# A helical minibinder on nitrogen regulation protein NR

The surface that this binder covers on nitrogen regulation protein NR from Fulvivirga is made of two helices and the loops beside them. Leucine, isoleucine and phenylalanine form a hydrophobic patch, bordered by a tyrosine, charged side chains and accessible backbone. The binder, 71 residues long, meets it with its second and third helices.

Target sequence: MNLLNNIKIVIAEDDQFYAESLKKHIKNNLVNGDSNLSFDIRHYSSAKECLNNIEKGTDIMLLDYYLEDSSGQMPYSGTELLKIINSFCEDCKVIIISGQKDQDIAIQLFQIGIYEYIVKDEDTMVRLSATLRRAIRDKILDHYI

Starting binder: GIRRRIEAALAEFESLINQLKAKGHKLADDFRQALEEFKEEAKEAKTLKELERILNGIEQRINIVKRLLAQ

Predicted starting complex, target first:
């Protein structure tokens, strides 16, 4: 019986301050539990950086749907980026975080296979904590089945 | 110049897409669509900045397809 005790989380977010707030929130709300789990959190600030470094062993990805490069452009659509990520990391629980409330985009992304869609608003961190707890539980269950 | 480099990159990208399709990879058609979009963007581009963006976009996808082929 192999215990899953390290959860690898990737944050793909071009806003460095927002990425740090996500990291801080994860650490404060998941690490402080009575858990034998440790977390390896990596941040990539562009689609290029993410795609060059994404590994099969990534458990959870927080992906900004509108990921800009250093010039302020979006060299990948969110669906293209998601399809490429799924080709490298099929077992990754992908959580989309988006500044846009677009029902049609959300439906399309769920059809491609994302785990969850979270809109950036005043409730984002609460929903993220709940979503991450579910995703981690699902990863643990998937590991032992 | 840069247009010749774009033409070379498009040819390399197409060759890699063909290899990906021969392996039955599900993204081959998606990358074919991207290839056609880059060709159209290159035809419409009017500035060096636009051409540099196009070349960079093609080169990034070349690297992605190479990684997929190596799996």
């Amino acid at each position: 019986m192999n215990l899953l005790n390290n959860i690898k989380i990737v944050i793909a977010e071009d806003d460095q301050f927002y990425a740090e707030s996500l990291k801080k929130h994860i650490k404060n709300n998941l690490v402080n539990g009575d858990s034998n789990l440790s977390f390896d959190i990596r941040h990539y600030s562009s689609a290029k950086e993410c795609l060059n470094n994404i590994e099969k062993g990534t458990d959870i990805m927080l992906l900004d749907y509108y990921l800009e490069d250093s010039s302020g452009q979006m060299p990948y659509s969110g669906t293209e980026l998601l399809k490429i990520i799924n080709s490298f990391c099929e077992d990754c629980k992908v959580i989309i975080i988006s500044g846009q409330k677009d029902q049609d985009i959300a439906i399309q992304l769920f059809q491609i296979g994302i785990y969850e869609y979270i809109v950036k608003d005043e409730d984002t961190m609460v929903r993220l904590s709940a979503t991450l707890r579910r995703a981690i539980r699902d990863k643990i269950l998937d590991h032992y089945i | 110049g840069i247009r010749r480099r774009i033409e070379a990159a498009l040819a390399e990208f197409e060759s890699l897409i063909n290899q990906l399709k021969a392996k039955g990879h599900k993204l081959a058609d998606d990358f074919r669509q991207a290839l056609e979009e880059f060709k159209e963007e290159a035809k419409e581009a009017k500035t060096l900045k636009e051409l540099e963006r196009i070349l960079n976009g093609i080169e990034q996808r070349i690297n992605i397809v190479k990684r997929l082929l190596a799996q």

All structures and binding outcomes here are computed predictions, and none comes from an experiment. Each design is compared with its parent, the best design up to that point. Substitutions always refer to the binder.

## The helix bearing target E80 and I84

F31Y lowers predicted affinity. Binder F31 packs against target I84, whereas the tyrosine only grazes it. The added hydroxyl may be hard to accommodate beside an aliphatic side chain that offers no hydrogen bond. The starting design remains the parent.

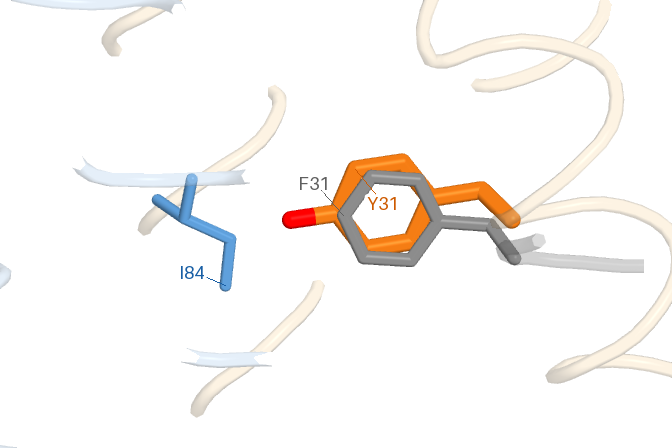
F31Y beside target I84, with the old side chain in gray, the new one in orange and the target's residues in blue. Dashes in these pictures mark polar contacts in a single prediction; the discussion ignores those that don't recur across predictions.

With R61Q+I64L, predicted affinity falls steeply, and the complex cannot be modelled reliably. In the parent, R61 hydrogen-bonds to the backbone of target P75, lies against Y76 and forms a salt bridge with E80, while binder I64 contacts target L51, Y76, I84 and F88. Glutamine gives up the charge and leucine moves the branch point, but their effects cannot be separated.

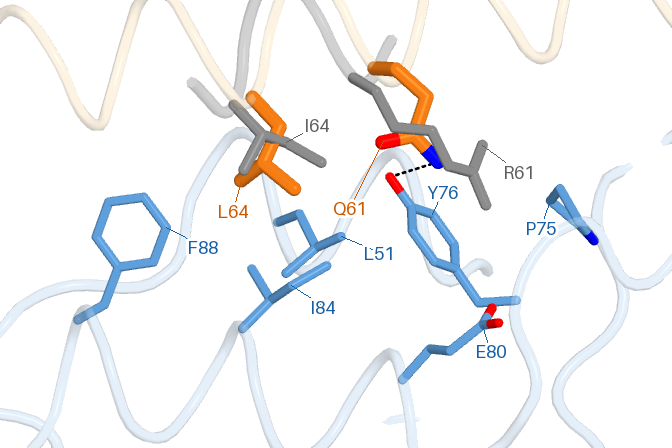
R61Q+I64L with target L51, P75, Y76, E80, I84 and F88.

Q60M+R61N is expected to be a much weaker binder and has no dependable pose. Binder Q60 normally rests against target K48 and Y76 and hydrogen-bonds to the latter. Methionine is poorly suited to that bond, and asparagine has neither the reach nor the charge of R61, so either change could be responsible.

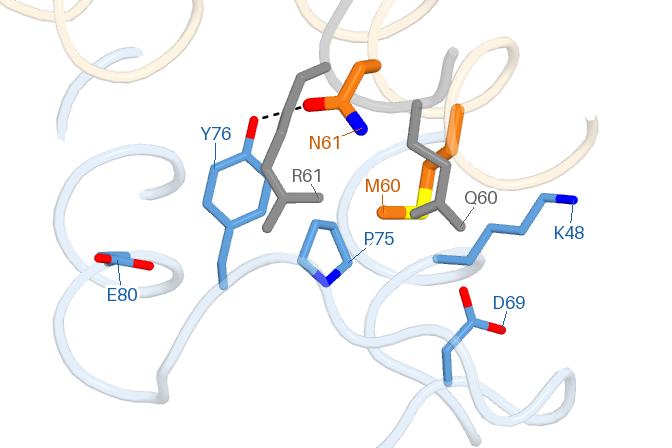
Q60M+R61N with target K48, P75, Y76 and E80.

F31H+A34L also brings a large fall in predicted affinity, leaving the binder's placement uncertain. Histidine puts a more polar ring where F31 meets target I84, and leucine adds nonpolar bulk where A34 just brushes target E80. Both are plausible mismatches, though neither is tested alone.

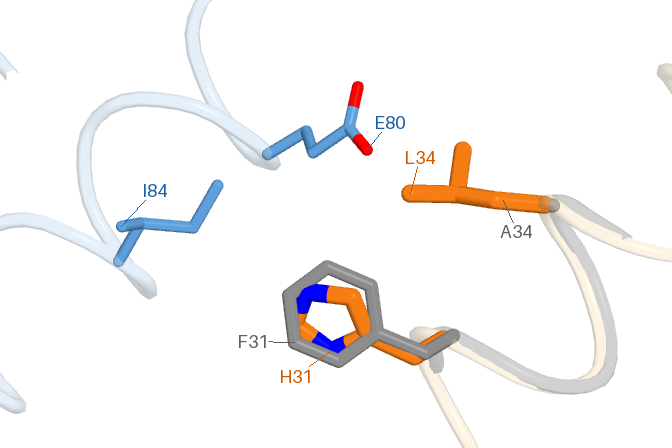
F31H+A34L laid onto the parent's pose, with target E80 and I84.

A34R raises predicted affinity. The alanine has only marginal contact with target E80, and the arginine is similarly peripheral to target P75 and E80, while binder I64 loses its contact with target L51. These contacts do not explain the gain, although a positive charge near E80 may help even without a steady salt bridge. This design becomes the parent.

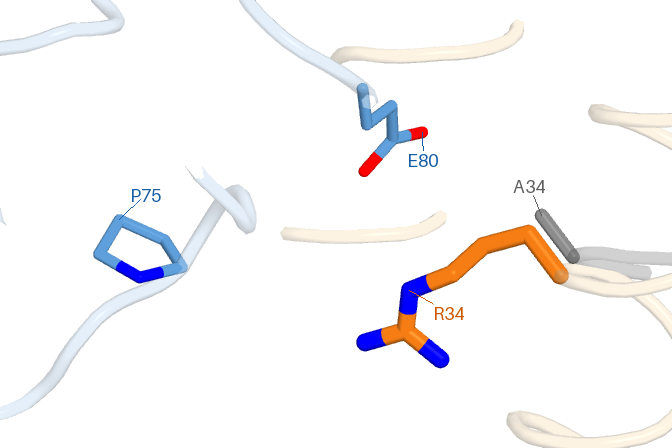
A34R near target P75 and E80.

## The hydrophobic patch and its rim

N56D+I64V is expected to be a stronger binder. The valine keeps the contacts with target I84 and F88, gives up Y76 and recovers L51. Binder Q60 gains packing against target Y76, and binder L68 against target S87, suggesting that a smaller β-branched residue lets the helix settle differently. The aspartate comes just within reach of target K48, where the asparagine had no lasting contact, and may add some attraction. Credit cannot be divided, and both substitutions are carried forward.

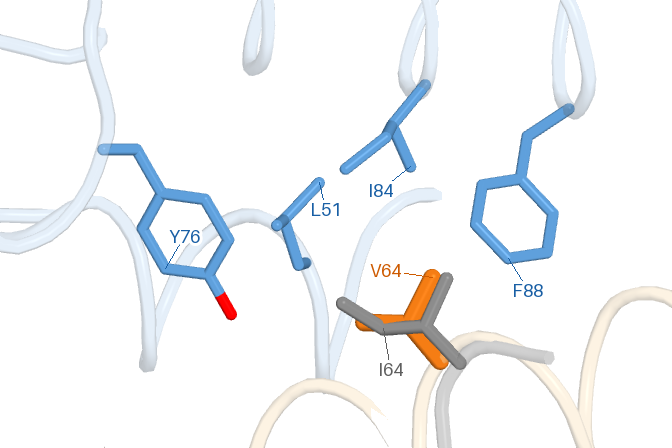
The I64V substitution with target L51, Y76, I84 and F88.

Predicted affinity falls sharply with L68S. The leucine covers target S87 and F88, but the serine scarcely reaches F88, and binder Q71 loses a hydrogen bond to the S87 backbone. New contacts from binder K26 and L27 to target S87 do not compensate. The aromatic ring probably needs a sizeable nonpolar partner.

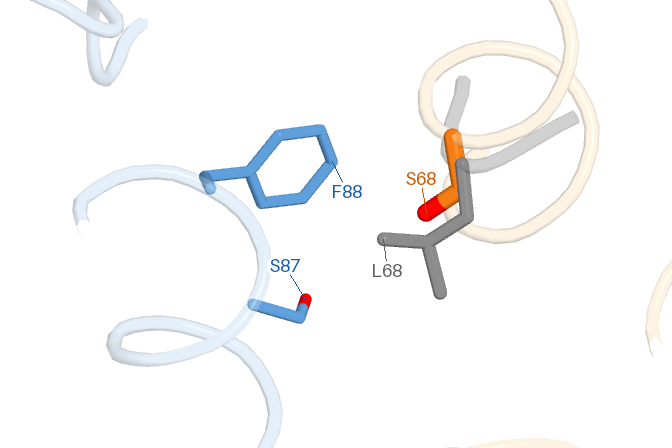
L68S with target S87 and F88.

L27E yields a far weaker binder in the prediction. The leucine lies against target K83 and I84, while the glutamate leaves both to contact and hydrogen-bond with target S87. One exposed hydrogen bond seems a poor exchange for hydrophobic packing, and the new charge forms no salt bridge with the lysine.

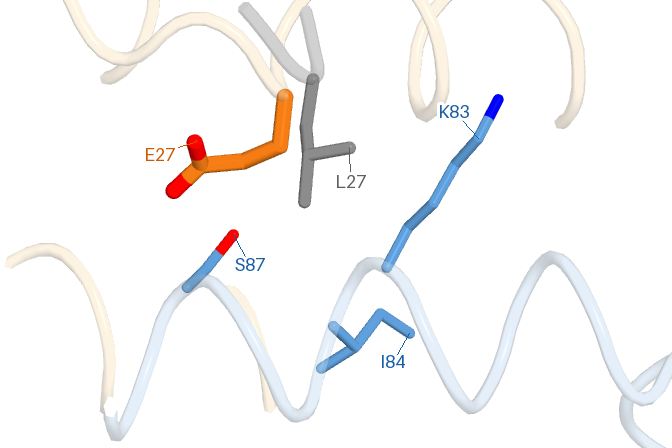
L27E with target K83, I84 and S87.

## Target Y76 and the polar contacts around the patch

For F31L+R61S, predicted affinity drops a long way. The leucine moves from target I84 to Y76. The serine also contacts Y76 and hydrogen-bonds to it, but the arginine's links to target P75 and E80 are gone. Binder R34 and F38 gain contacts with target Y76 and P75 respectively, while binder Q60 loses Y76 and V64 loses L51. The interface appears to rearrange, and neither substitution can be blamed alone.

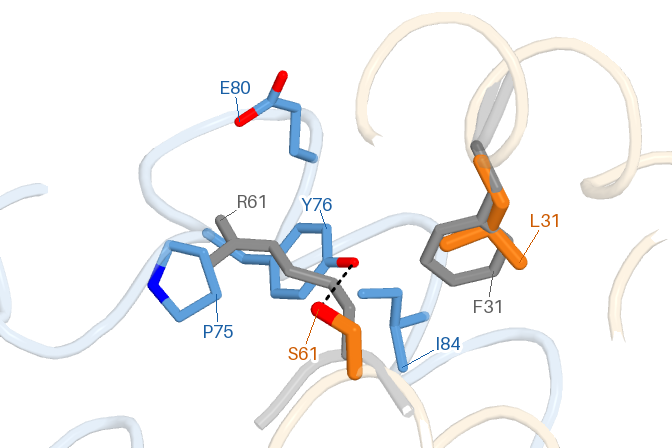
F31L+R61S with target P75, Y76, E80 and I84.

Q60Y is expected to bind much more weakly. The tyrosine still packs against target K48 and Y76, but it lacks the glutamine's hydrogen bond to Y76. The position seems to need a well-placed polar group, although the ring's bulk could also contribute.

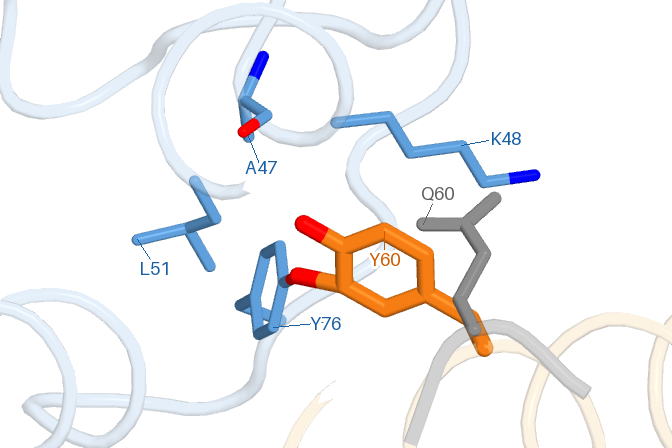
Q60Y with target A47, K48, L51 and Y76.

R53E+R67Y causes a severe fall in predicted affinity, and no trustworthy pose emerges. Binder R53 lies against target Q73, while binder R67 hydrogen-bonds to the backbone of target L51 and I54 and packs against F88. Tyrosine cannot reproduce the several donors of a guanidinium group, but the charge reversal at binder position 53 may matter too.

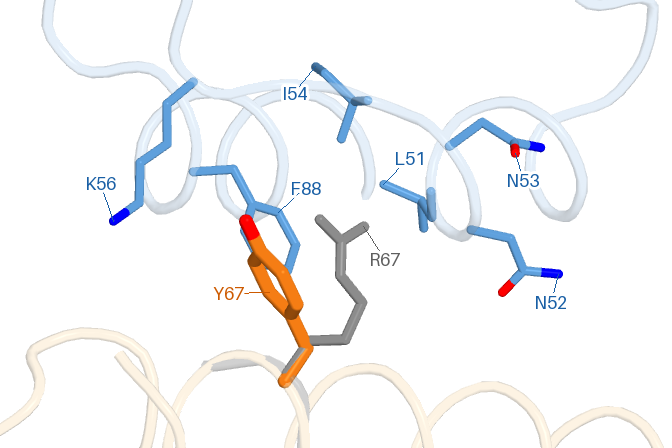
R67Y laid onto the parent's pose, with target L51, I54 and F88.

Predicted affinity is far lower for R61K+Q71N, whose bound arrangement is also unresolved. Both substitutions look conservative. Yet lysine may be unable to bridge target P75 and E80 as arginine does, and the shorter asparagine may miss the target S87 backbone that Q71 reaches. This pair does not distinguish the two effects.

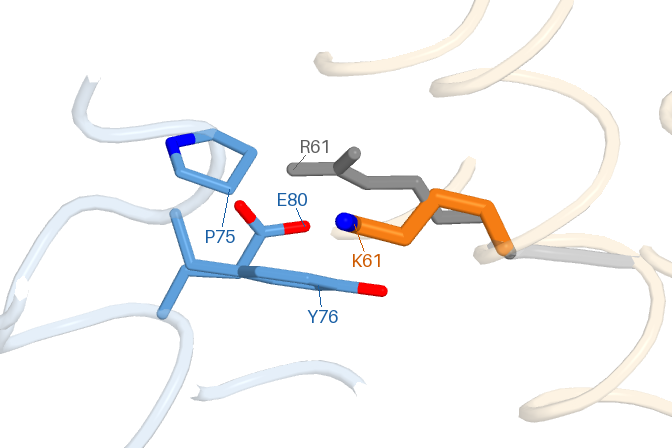
R61K laid onto the parent's pose, with target P75, Y76 and E80.

L27N+D56S is expected to be a markedly weaker binder. The asparagine hydrogen-bonds to target S87 and the K83 backbone, in place of the leucine's packing against K83 and I84. The serine loses the aspartate's faint contact with target K48. Although the effects are mixed, the result agrees with L27E in suggesting that polar bonds do not replace this leucine.

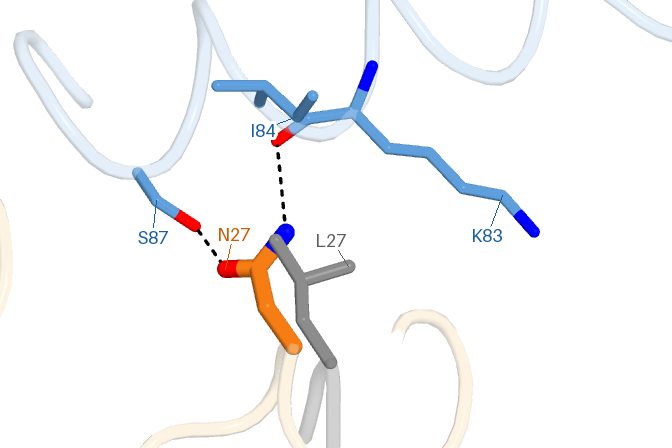
L27N with target K83, I84 and S87.

R67V greatly reduces predicted affinity. Valine still touches target F88 but cannot make the arginine's hydrogen bonds to the L51 and I54 backbone. Binder V64 also loses target L51 and F88, and a new salt bridge between binder D56 and target K48 does not make up the difference. The arginine probably helps hold its helix against the patch.

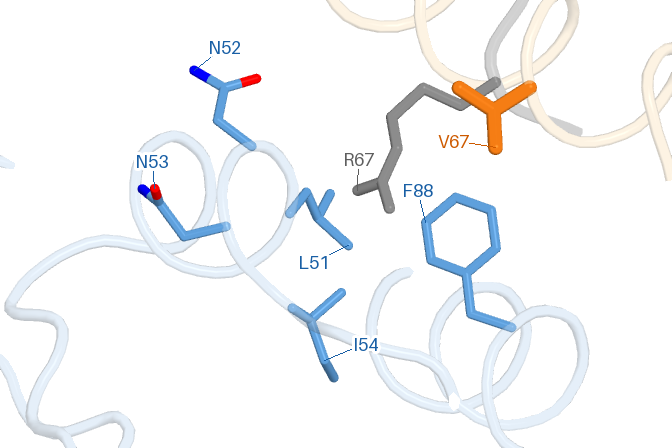
R67V with target L51, I54 and F88.

With R53N+Q60M, predicted affinity again falls substantially. The asparagine retains little of the arginine's contact with target Q73. The methionine packs against target K48, P75 and Y76 without the glutamine's hydrogen bond, while binder V64 loses target F88 and binder L68 loses target S87. The missing bond echoes Q60Y, though R53N may share the cost.

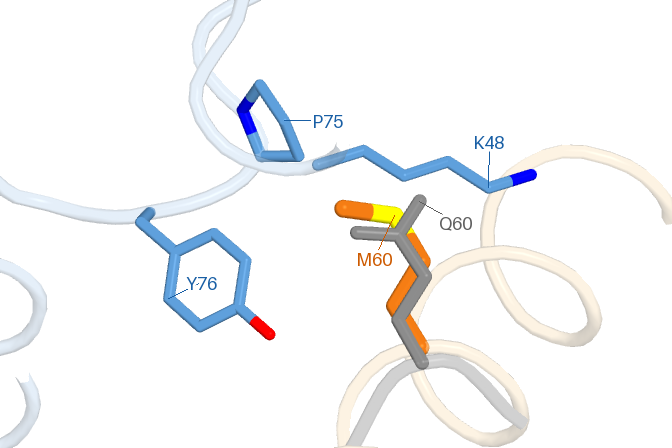
Q60M with target K48, P75 and Y76.

## Target I84, the P75 loop and the L51 backbone

F31Y, now made in the parent carrying A34R+N56D+I64V, is expected to be a weaker binder. Packing against target I84 again dwindles to a marginal contact, and binder L68 loses target S87. The same result in two backgrounds suggests a local preference for the unsubstituted ring.

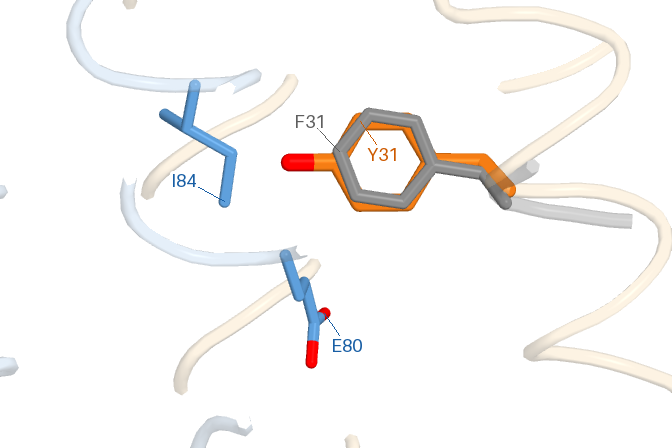
F31Y with target E80 and I84.

R61K alone sends predicted affinity steeply down and leaves no reliable pose. Lysine keeps the positive charge, so charge is evidently not enough. Arginine's flat, branched head can hydrogen-bond to the target P75 backbone and pair with E80 while the side chain lies against Y76. A need for that geometry would fit the glutamine, asparagine and serine designs as well.

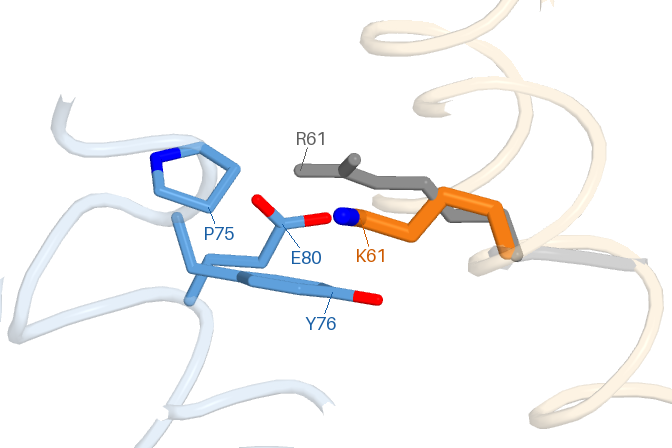
R61K laid onto the parent's pose, with target P75, Y76 and E80.

Predicted affinity rises with G57W. The glycine makes no persistent contact, whereas the tryptophan packs against target Q73, M74 and P75. The indole probably buries loop surface that was left uncovered, and replacing glycine may also steady the binder's helix. This design becomes the parent.

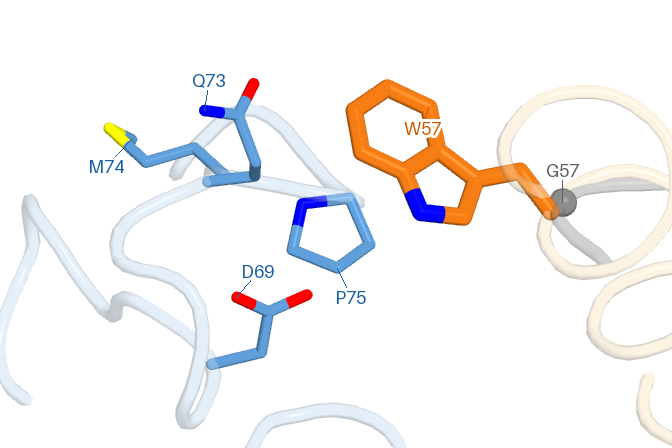
G57W with target D69, Q73, M74 and P75.

R67W is expected to be a far weaker binder, with no well-defined pose. An indole might suit the neighbouring target F88, but its single, rigidly placed donor is unlikely to replace the arginine's bonds to the L51 and I54 backbone. The valine and tyrosine designs fit the same reading, and the parent is retained.

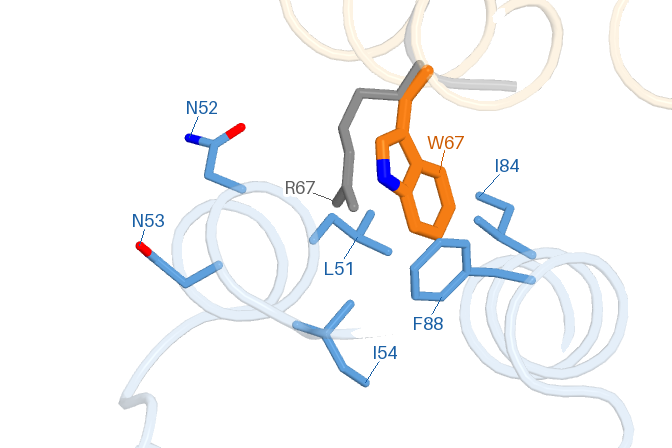
R67W with target L51, I54, I84 and F88.

## The interface as a whole

The best design carries A34R+N56D+G57W+I64V. Its predicted affinity is far above that of the starting design, and its interface is modelled with confidence.

Final binder: GIRRRIEAALAEFESLINQLKAKGHKLADDFRQRLEEFKEEAKEAKTLKELERILDWIEQRINVVKRLLAQ

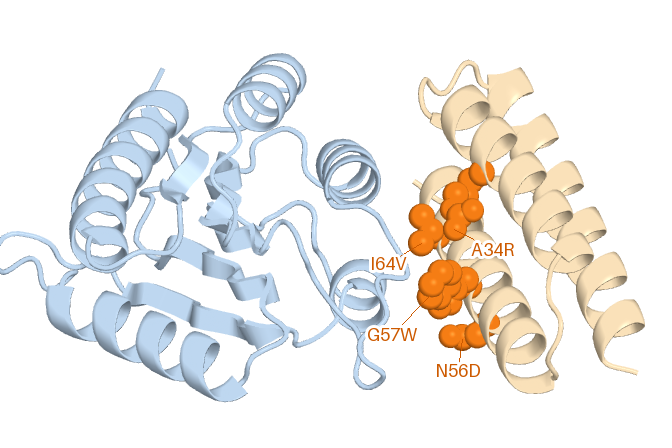
The final complex, with the target in pale blue, the binder in pale orange and the side chains that differ from the start as orange spheres.

The predictions favor nonpolar cover for the patch formed by target L51, I84 and F88. The binder supplies it with leucine at 27 and 68, phenylalanine at 31 and a compact β-branched residue at 64, where valine is supported only together with D56. A large aromatic at binder position 57 extends the cover onto the target loop from Q73 to P75.

Around the patch, they favor precisely placed polar groups: binder R61 for the target P75 backbone and E80, binder R67 for the target L51 and I54 backbone, and binder Q60 for target Y76. Arginine is also preferred to alanine at binder position 34, for less certain reasons. Binder D30, R53 and Q71 meet target K83, Q73 and S87 respectively, but none is tested alone.

The changes to avoid, by these predictions, are polar residues at binder positions 27 and 68, a hydroxyl on the ring at 31, and replacements at 60, 61 or 67 that sacrifice the hydrogen-bonding geometry, even when they preserve charge or packing.